Client: What surface of the target does the binder cover?

Consultant: A largely helical face of a SKP1-like protein from Salicaceae, with hydrophobic side chains bordered by charged ones. Structures and binding outcomes here are all predictions, with no measurements behind them.

Client: The target is: MASSETTTKVLKLKTSDNEVFEVEEKAALQSGIIKSMVEDGYGTDDAIPLFNVEKKTLAKIVEWLKKHASDASKDELEKWDADFVDVDTDSLYDLLLASNYLSVEVLLGQLVQKVADMIKGKQPEEIRKLFNIKNDFTPEEEEEIRKDNAWAFKL

The starting minibinder, with three helices and 65 residues, is: RLRRFRFSPETRRRAVRAFLRVQDADEEDEEEAVLEFIAVLSELGLNIEEPFEIVDEYYEAQARQ

Modelled complex:
Amino acid sequence: MASSETTTKVLKLKTSDNEVFEVEEKAALQSGIIKSMVEDGYGTDDAIPLFNVEKKTLAKIVEWLKKHASDASKDELEKWDADFVDVDTDSLYDLLLASNYLSVEVLLGQLVQKVADMIKGKQPEEIRKLFNIKNDFTPEEEEEIRKDNAWAFKL
Amino acid sequence: RLRRFRFSPETRRRAVRAFLRVQDADEEDEEEAVLEFIAVLSELGLNIEEPFEIVDEYYEAQARQ
């Protein structure tokens, strides 16, 4: 047993836009998908392809993976995670899709909570009332929409 | 762009339904509701902001009547 192992296994992760990231195995295995691929024999000599995850998004996820594989205390992680999910909505969307795809369950839960807070902060009573009463447009509104969409959607 | 003028009635209904499901979810259902919301966005090609815009369009349409 090597308690102070000096050589750590590194996995190569290849993004959909062909960027290769080298990530320590213990960090990468927090992804259920990467863990399954390693268990099936991938990642020994070649990069593990991650379809539908671009380099910008994977870079952020790798940052999270490394932090959560570190010796940081639970209190330190809570503060760090709060800052990590405080991102613009485009980034939040990309991280959510990628975390779900990669099965990074802890991160996914954090991102899920962020989205839920955004949605529940909106005025739900008025939105619900509008949906229940006006789930379809009037015939005039339907006709206007159909005309405007005819070229795009082949309605 | 070519698609930017508006969303189809079906797209709007699906986006709003998924949005409202998140609002109605209790603690037990919240994760599933958000994942469904994101899956709907992905299928429809929407970003996170667009369902909020669709809800506002419904509100404005009601005000015009």

Consultant: Residues numbered above 65 are therefore always the target's. The binder's first helix lies against Ile119, Ile127 and Phe131, its second runs from Tyr93 to Lys120, and its third reaches Leu130. Each round is compared with the working design, the best so far.

Client: Do the replacements E30Q, D56E and Y58P improve on the start?

Consultant: No, they are predicted to be a large step backward, with no reliable placement on the target. Gln30 cannot keep Glu30's salt bridge to Lys120, Glu56 lengthens the acid paired with Lys122, and proline, a helix breaker, replaces the tyrosine against Leu130. Any could contribute.

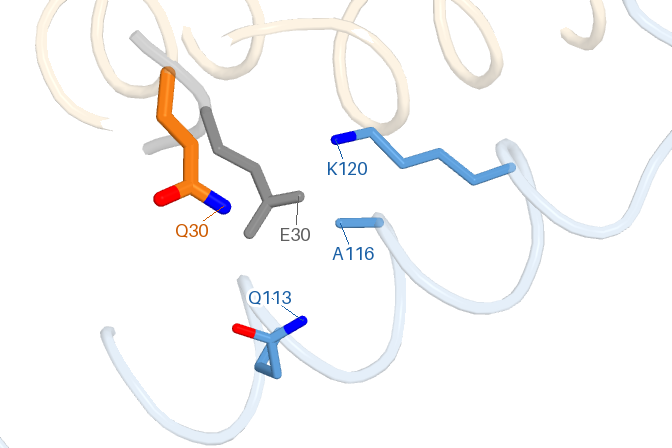
E30Q beside the target's Gln113, Ala116 and Lys120, with the old side chain gray, the new one orange and target residues blue. The close-ups each come from a single predicted structure, whose polar contacts are dashed; the discussion ignores those that don't recur across predictions.

Client: Is the Q23R, I48L variant going to bind worse?

Consultant: Yes, far worse in the prediction. Gln23 hydrogen-bonds to the backbone of Ile119, and loop residue Ile48 touches Leu92 and Tyr93. The variant finds no dependable position, so its new contacts are unknown.

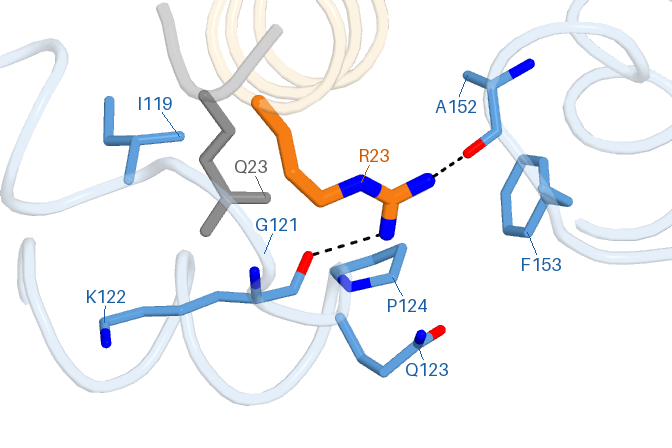
Q23R near the target's Ile119, Lys122 and Pro124.

Client: Would R6H with Y58Q bind less well?

Consultant: Yes, much less well as modelled, with no convincing complex. Arg6 has no steady contact, while Tyr58 rests on Leu130. Both replacements of that ring accompany large losses, so it may matter, though neither comes alone.

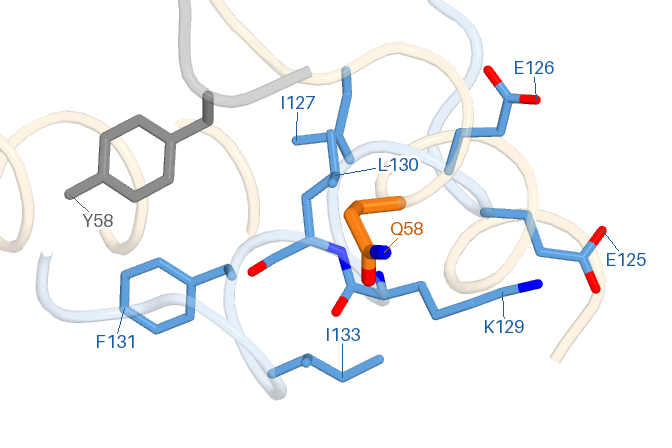
Y58Q near the target's Glu126 and Leu130.

Client: Does binding survive F37L and L41I intact?

Consultant: No, it is predicted to weaken sharply, leaving the placement uncertain. In the second helix, Phe37 covers Val115 and Ile119, and Leu41 meets Tyr93. Both stay hydrophobic, which suggests that size and shape count too.

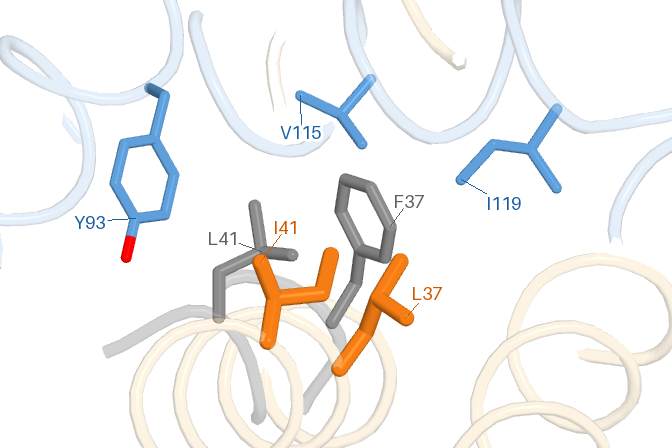
F37L and L41I with the target's Tyr93, Val115 and Ile119.

Client: Will the target be bound less tightly after E30R and L35Y?

Consultant: Yes, far less tightly by prediction, with no trustworthy arrangement. Leu35 only grazes Asn100 and Leu108, but Glu30 hydrogen-bonds to Gln113 and pairs with Lys120, which arginine could repel. Losing that acid is a plausible cause, as in the first round.

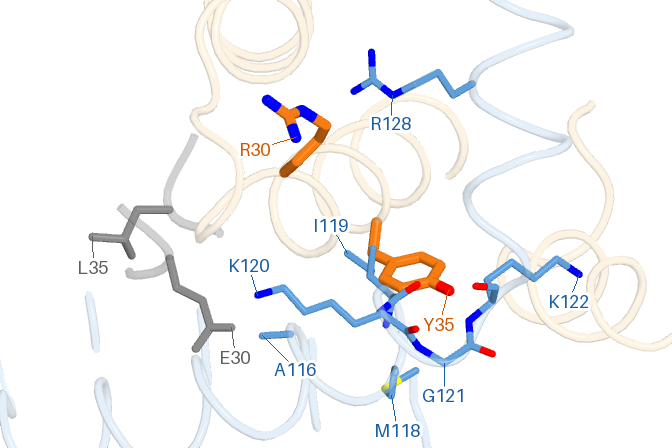
E30R and L35Y, with the target's Ala116, Ile119 and Lys120.

Client: What do R3L, S8V and V34A do to complex formation?

Consultant: It is predicted to be strongly disfavored, and no clear complex emerges. Arg3 and Ser8 make no lasting contact, whereas Val34 sits among Val112, Val115 and Ala116. Alanine may leave a gap there.

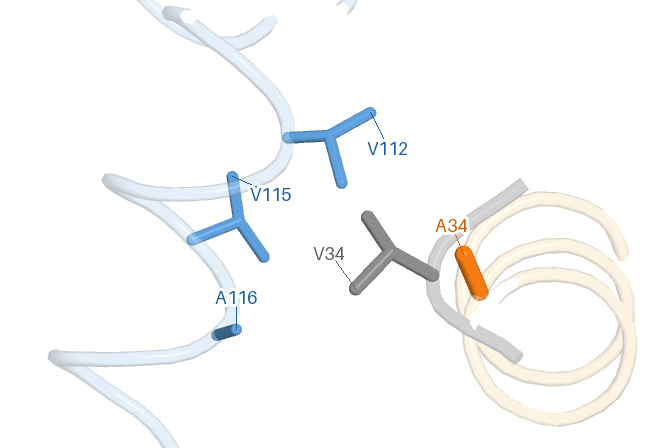
V34A against the target's Val112, Val115 and Ala116.

Client: Is F7Q with V16L an improvement?

Consultant: No, a large predicted step backward, without a reliable fit. Loop residue Phe7 brushes Ile145, and Val16 in the first helix rests on Phe131. The lost ring or the longer leucine could be responsible.

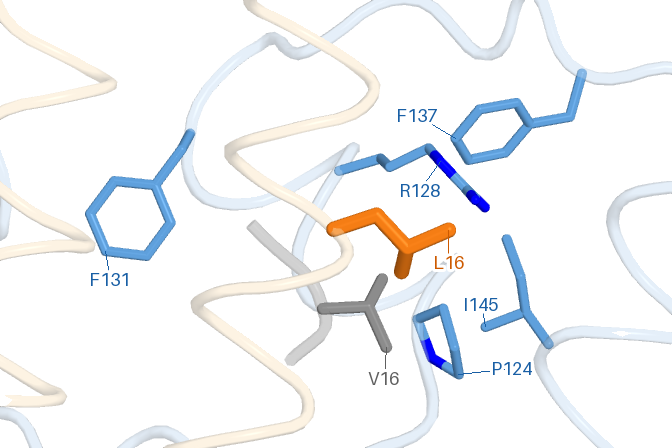
V16L near the target's Arg128, Phe131 and Phe137.

Client: Is the L2R, I38V, I48L variant going to bind worse?

Consultant: No, it is predicted to bind better, and becomes the working design. The binder shifts. The smaller Val38 keeps Ile38's contacts with Tyr93, Leu96 and Leu97, while Leu48 adds Thr89 to Leu92 and Tyr93. Position 2 has no steady contact either way, and Gln23 leaves Pro124. The hydrophobic fit may improve, but I48L also appears in an earlier loss, so context matters.

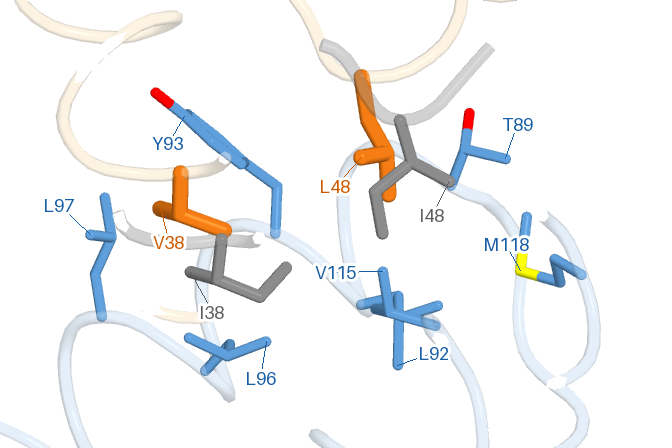
I48L and I38V with the target's Thr89, Leu92, Tyr93, Leu96 and Leu97.

Client: Would R4F with Q62L bind less well?

Consultant: Yes, less well as computed. The binder moves, position 62 in the third helix trades Leu130 for Phe137, and Leu48 gains Val115. Neither Arg4 nor Phe4 holds the target, so the contacts don't explain the loss.

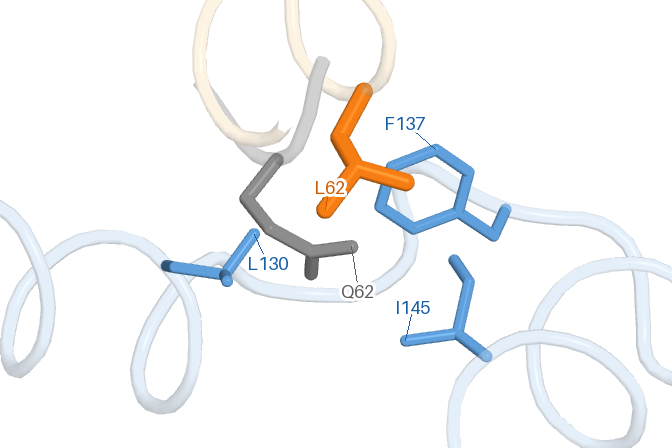
Q62L with the target's Leu130, Phe137 and Ile145.

Client: Does binding survive E31D and Q62Y intact?

Consultant: No, predicted binding weakens greatly, and the placement becomes unreliable. Glu31 touches Val112 but lies near the like-charged Glu105. Aspartate keeps that charge with less reach for packing, while tyrosine adds bulk where Gln62 meets Leu130.

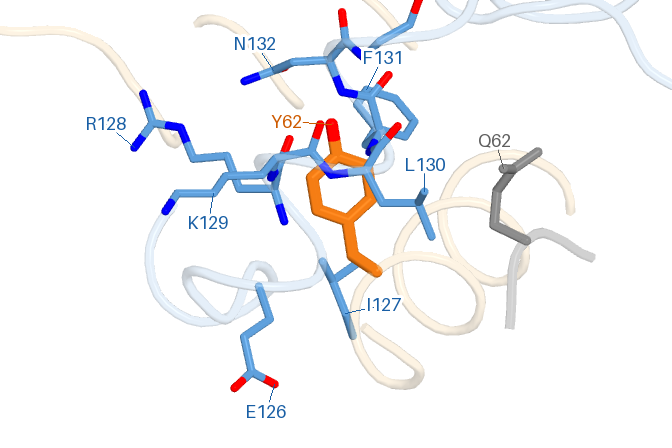
Q62Y near the target's Glu126 and Leu130.

Client: Will the target be bound less tightly after F19Y and S42Q?

Consultant: No, more tightly in the prediction, and both carry forward. Ser42 only skims Tyr93; as the binder shifts, Gln42 reaches Leu97, and it and Leu46 make backbone hydrogen bonds to Tyr93. Tyr19 keeps Ile119 but leaves Lys122, and Asp24 loses its salt bridge to Arg128. Better anchoring at the second helix's end may outweigh those losses.

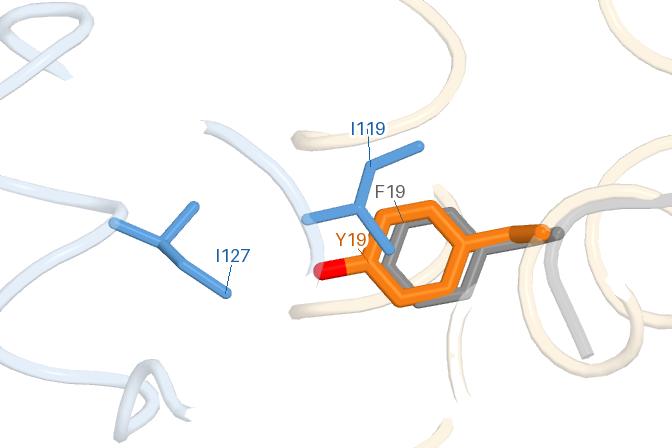
F19Y with the target's Ile119 and Ile127.

Client: What do Q23R and E31Y do to complex formation?

Consultant: It is predicted to be favored, and both join the working design. Tyr31 removes the like-charge pairing with Glu105, hydrogen-bonds to it instead, and packs against Leu108 as well as Val112. Position 23 trades packing on Ile119 for a backbone hydrogen bond to Lys120, which Val22 also gains. Glu30 now leans on Lys120, and Phe5 on Glu144. Tyrosine suits this mixed acidic and hydrophobic spot, though its share of the gain is not isolated.

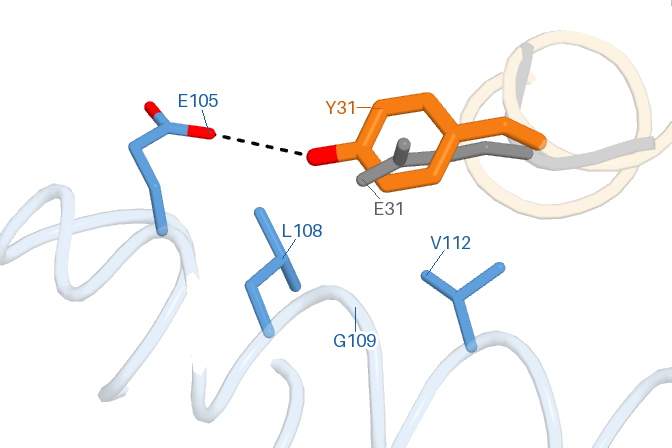
E31Y with the target's Glu105, Leu108 and Val112.

Client: Are P9A, V16I and Q62L an improvement?

Consultant: No, they are predicted to be on par, and are not kept. In the current arrangement, Pro9 touches Asp148 and Gln62 touches Phe153, as do their replacements. Ile16 gives up Val16's contact with Trp151 and only brushes Asn149 and Ala152. Val22 and Arg23 lose their bonds to Lys120, apparently at little net cost.

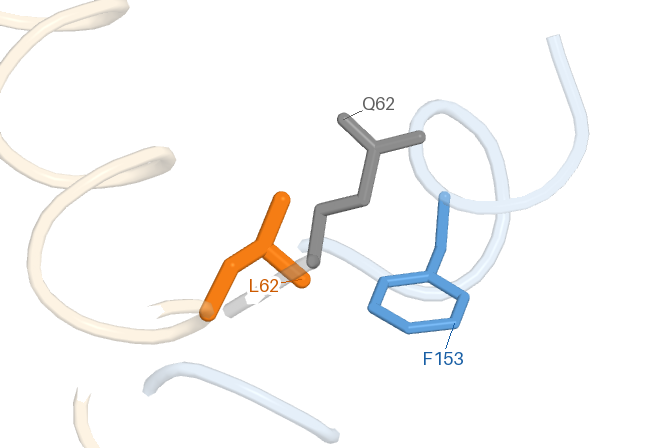
Q62L beside the target's Phe153.

Client: Is the R4F, D26P variant going to bind worse?

Consultant: Yes, worse as modelled. Arg4 now has a salt bridge to Glu141, which phenylalanine cannot make. Pro26, replacing a loop aspartate with no steady contact, only grazes Lys120. Arg13 gains a salt bridge to Asp148, but Val16 leaves Trp151 and Asp56 leaves Ile133.

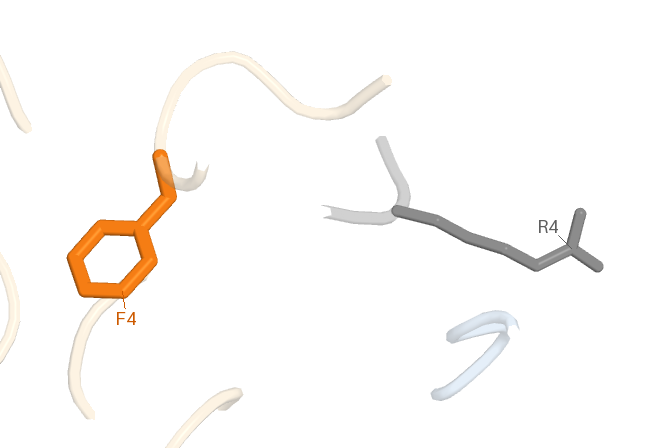
R4F, with no target residue close enough to be drawn.

Client: Would R4I with Q42F bind less well?

Consultant: Yes, less well by prediction. Ile4 swaps the Glu141 salt bridge for packing on Phe137 and Ile145. Phe42 keeps the contacts with Tyr93 and Leu97, but Val22 and Arg23 lose their bonds to Lys120. Every hydrophobic replacement of Arg4 accompanies a loss, even before that bridge exists, so the bridge is at most part of the reason.

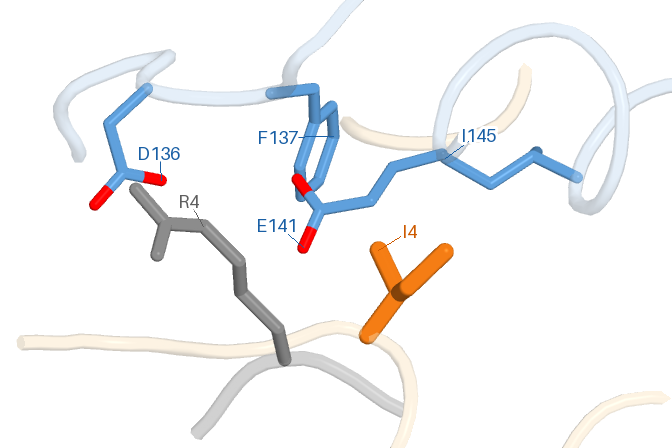
R4I with the target's Phe137, Glu141 and Ile145.

Client: Does binding survive P9A and V16I intact?

Consultant: Yes, it is predicted to stay about the same, and the working design stands. Ala9 keeps Asp148, and Ile16 moves from Trp151 to Asn149 and Phe153. Leu20 gains Phe153, and Tyr58 trades Ala152 for Ile145. The pair fares similarly with Q62L, suggesting that leucine there is roughly neutral in this setting.

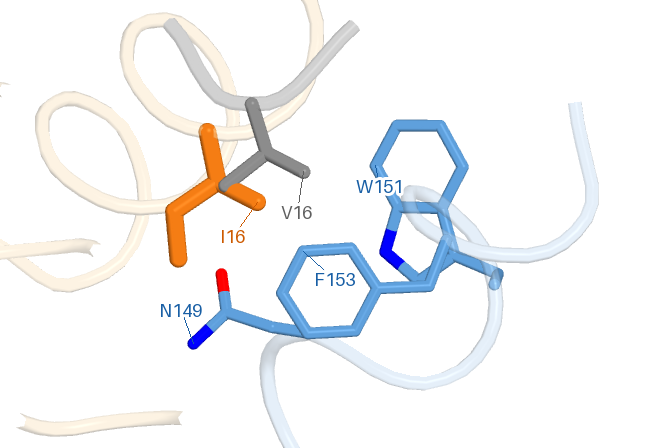
V16I with the target's Asn149, Trp151 and Phe153.

Client: Will the target be bound less tightly after V38I and E53D?

Consultant: Yes, less tightly as computed. Restoring Ile38 adds Tyr93 to valine's contact with Leu96, but the shorter Asp53 loses Glu53's contact with Ile133. The binder shifts, gaining a salt bridge from Asp56 to Lys122 while losing Val16's packing on Trp151 and the Lys120 bonds of Val22 and Arg23. This fits a preference for valine at 38 without proving it.

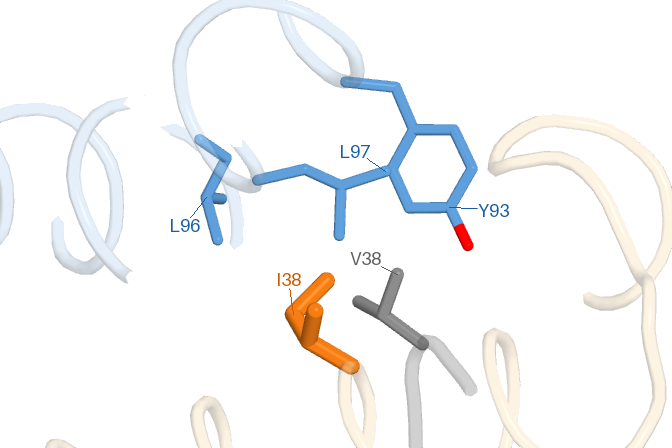
V38I with the target's Tyr93, Leu96 and Leu97.

Client: What do R13N and L35M do to complex formation?

Consultant: It is predicted to be disfavored. Arg13 lies against Trp151, whereas the shorter Asn13 meets Asp148. Leu35 packs against Leu108 and Val112, which the more flexible methionine only skims. The binder moves and Val16 also leaves Trp151, so both patches may loosen.

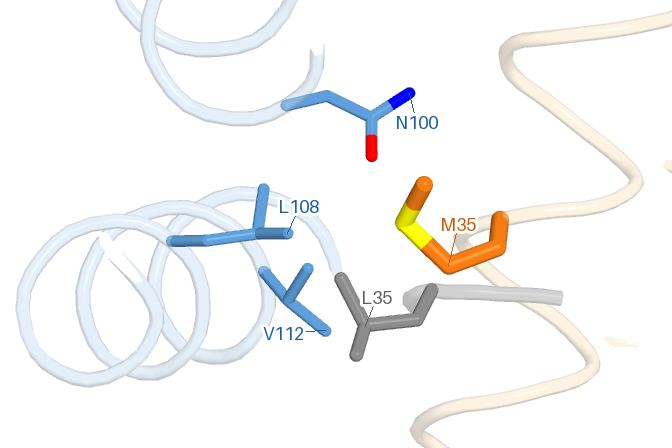
L35M with the target's Asn100, Leu108 and Val112.

Client: Are R17N, Y19L and L41W an improvement?

Consultant: No, a large predicted step backward, with no dependable complex. Asn17 shortens a side chain lying on Trp151, Leu19 removes the ring against Ile119, and Trp41 may crowd Tyr93. Their effects cannot be separated.

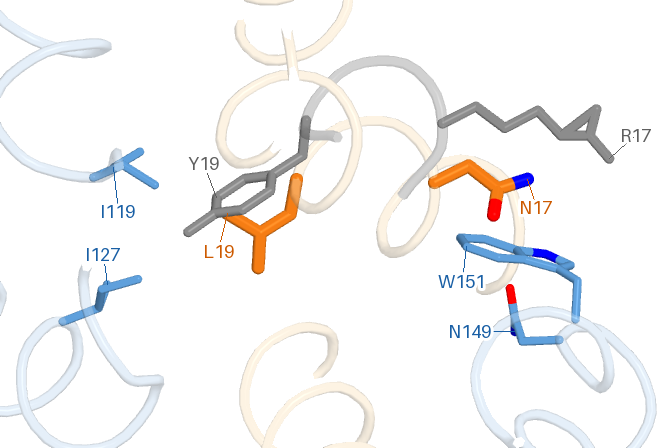
Y19L and R17N with the target's Ile119, Ile127, Asn149 and Trp151.

Client: Which design is best overall?

Consultant: The one carrying L2R, F19Y, Q23R, E31Y, I38V, S42Q and I48L. It is predicted to bind far better than the start, with a confidently modelled interface.

Its sequence is: RRRRFRFSPETRRRAVRAYLRVRDADEEDEYEAVLEFVAVLQELGLNLEEPFEIVDEYYEAQARQ

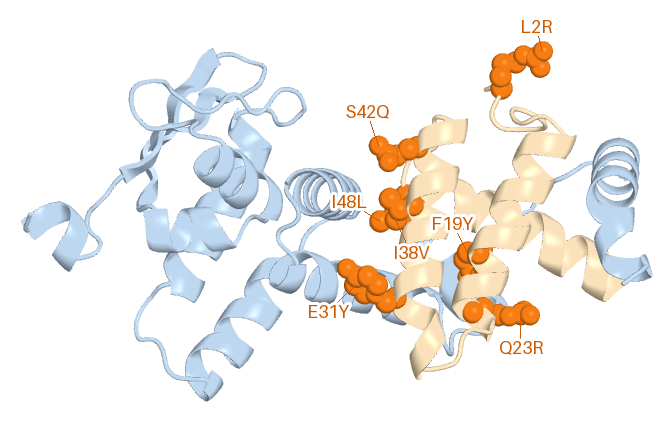
The final complex, with the target pale blue, the binder pale orange and side chains that differ from the start as orange spheres.

Client: So what does this target want from a binder?

Consultant: The predictions favor a closely fitted hydrophobic second helix: Val34 and Phe37 around the target's Val115, Leu35 on Leu108 and Val112, Val38 on Leu96, and Leu41 on Tyr93, followed by loop residue Leu48 on Leu92. Aromatic residues at 19 and 52 cover Ile119.

Around that core, they favor an acid at 30 for Lys120, tyrosine at 31 for Glu105, glutamine at 42 by Tyr93 and Leu97, and arginine at 4 near Glu141. Long arginines at 13 and 17 lie on Trp151, and acids at 56 and 60 pair with Arg128. Positions 9 and 16 tolerate alanine and isoleucine.

Since every replacement comes with others, the cautions are inferences. The predictions argue against an acid facing Glu105, removing the acid facing Lys120, shrinking 34 or 37, reshaping 41, dropping the ring at 19 or 58, and making 4 hydrophobic.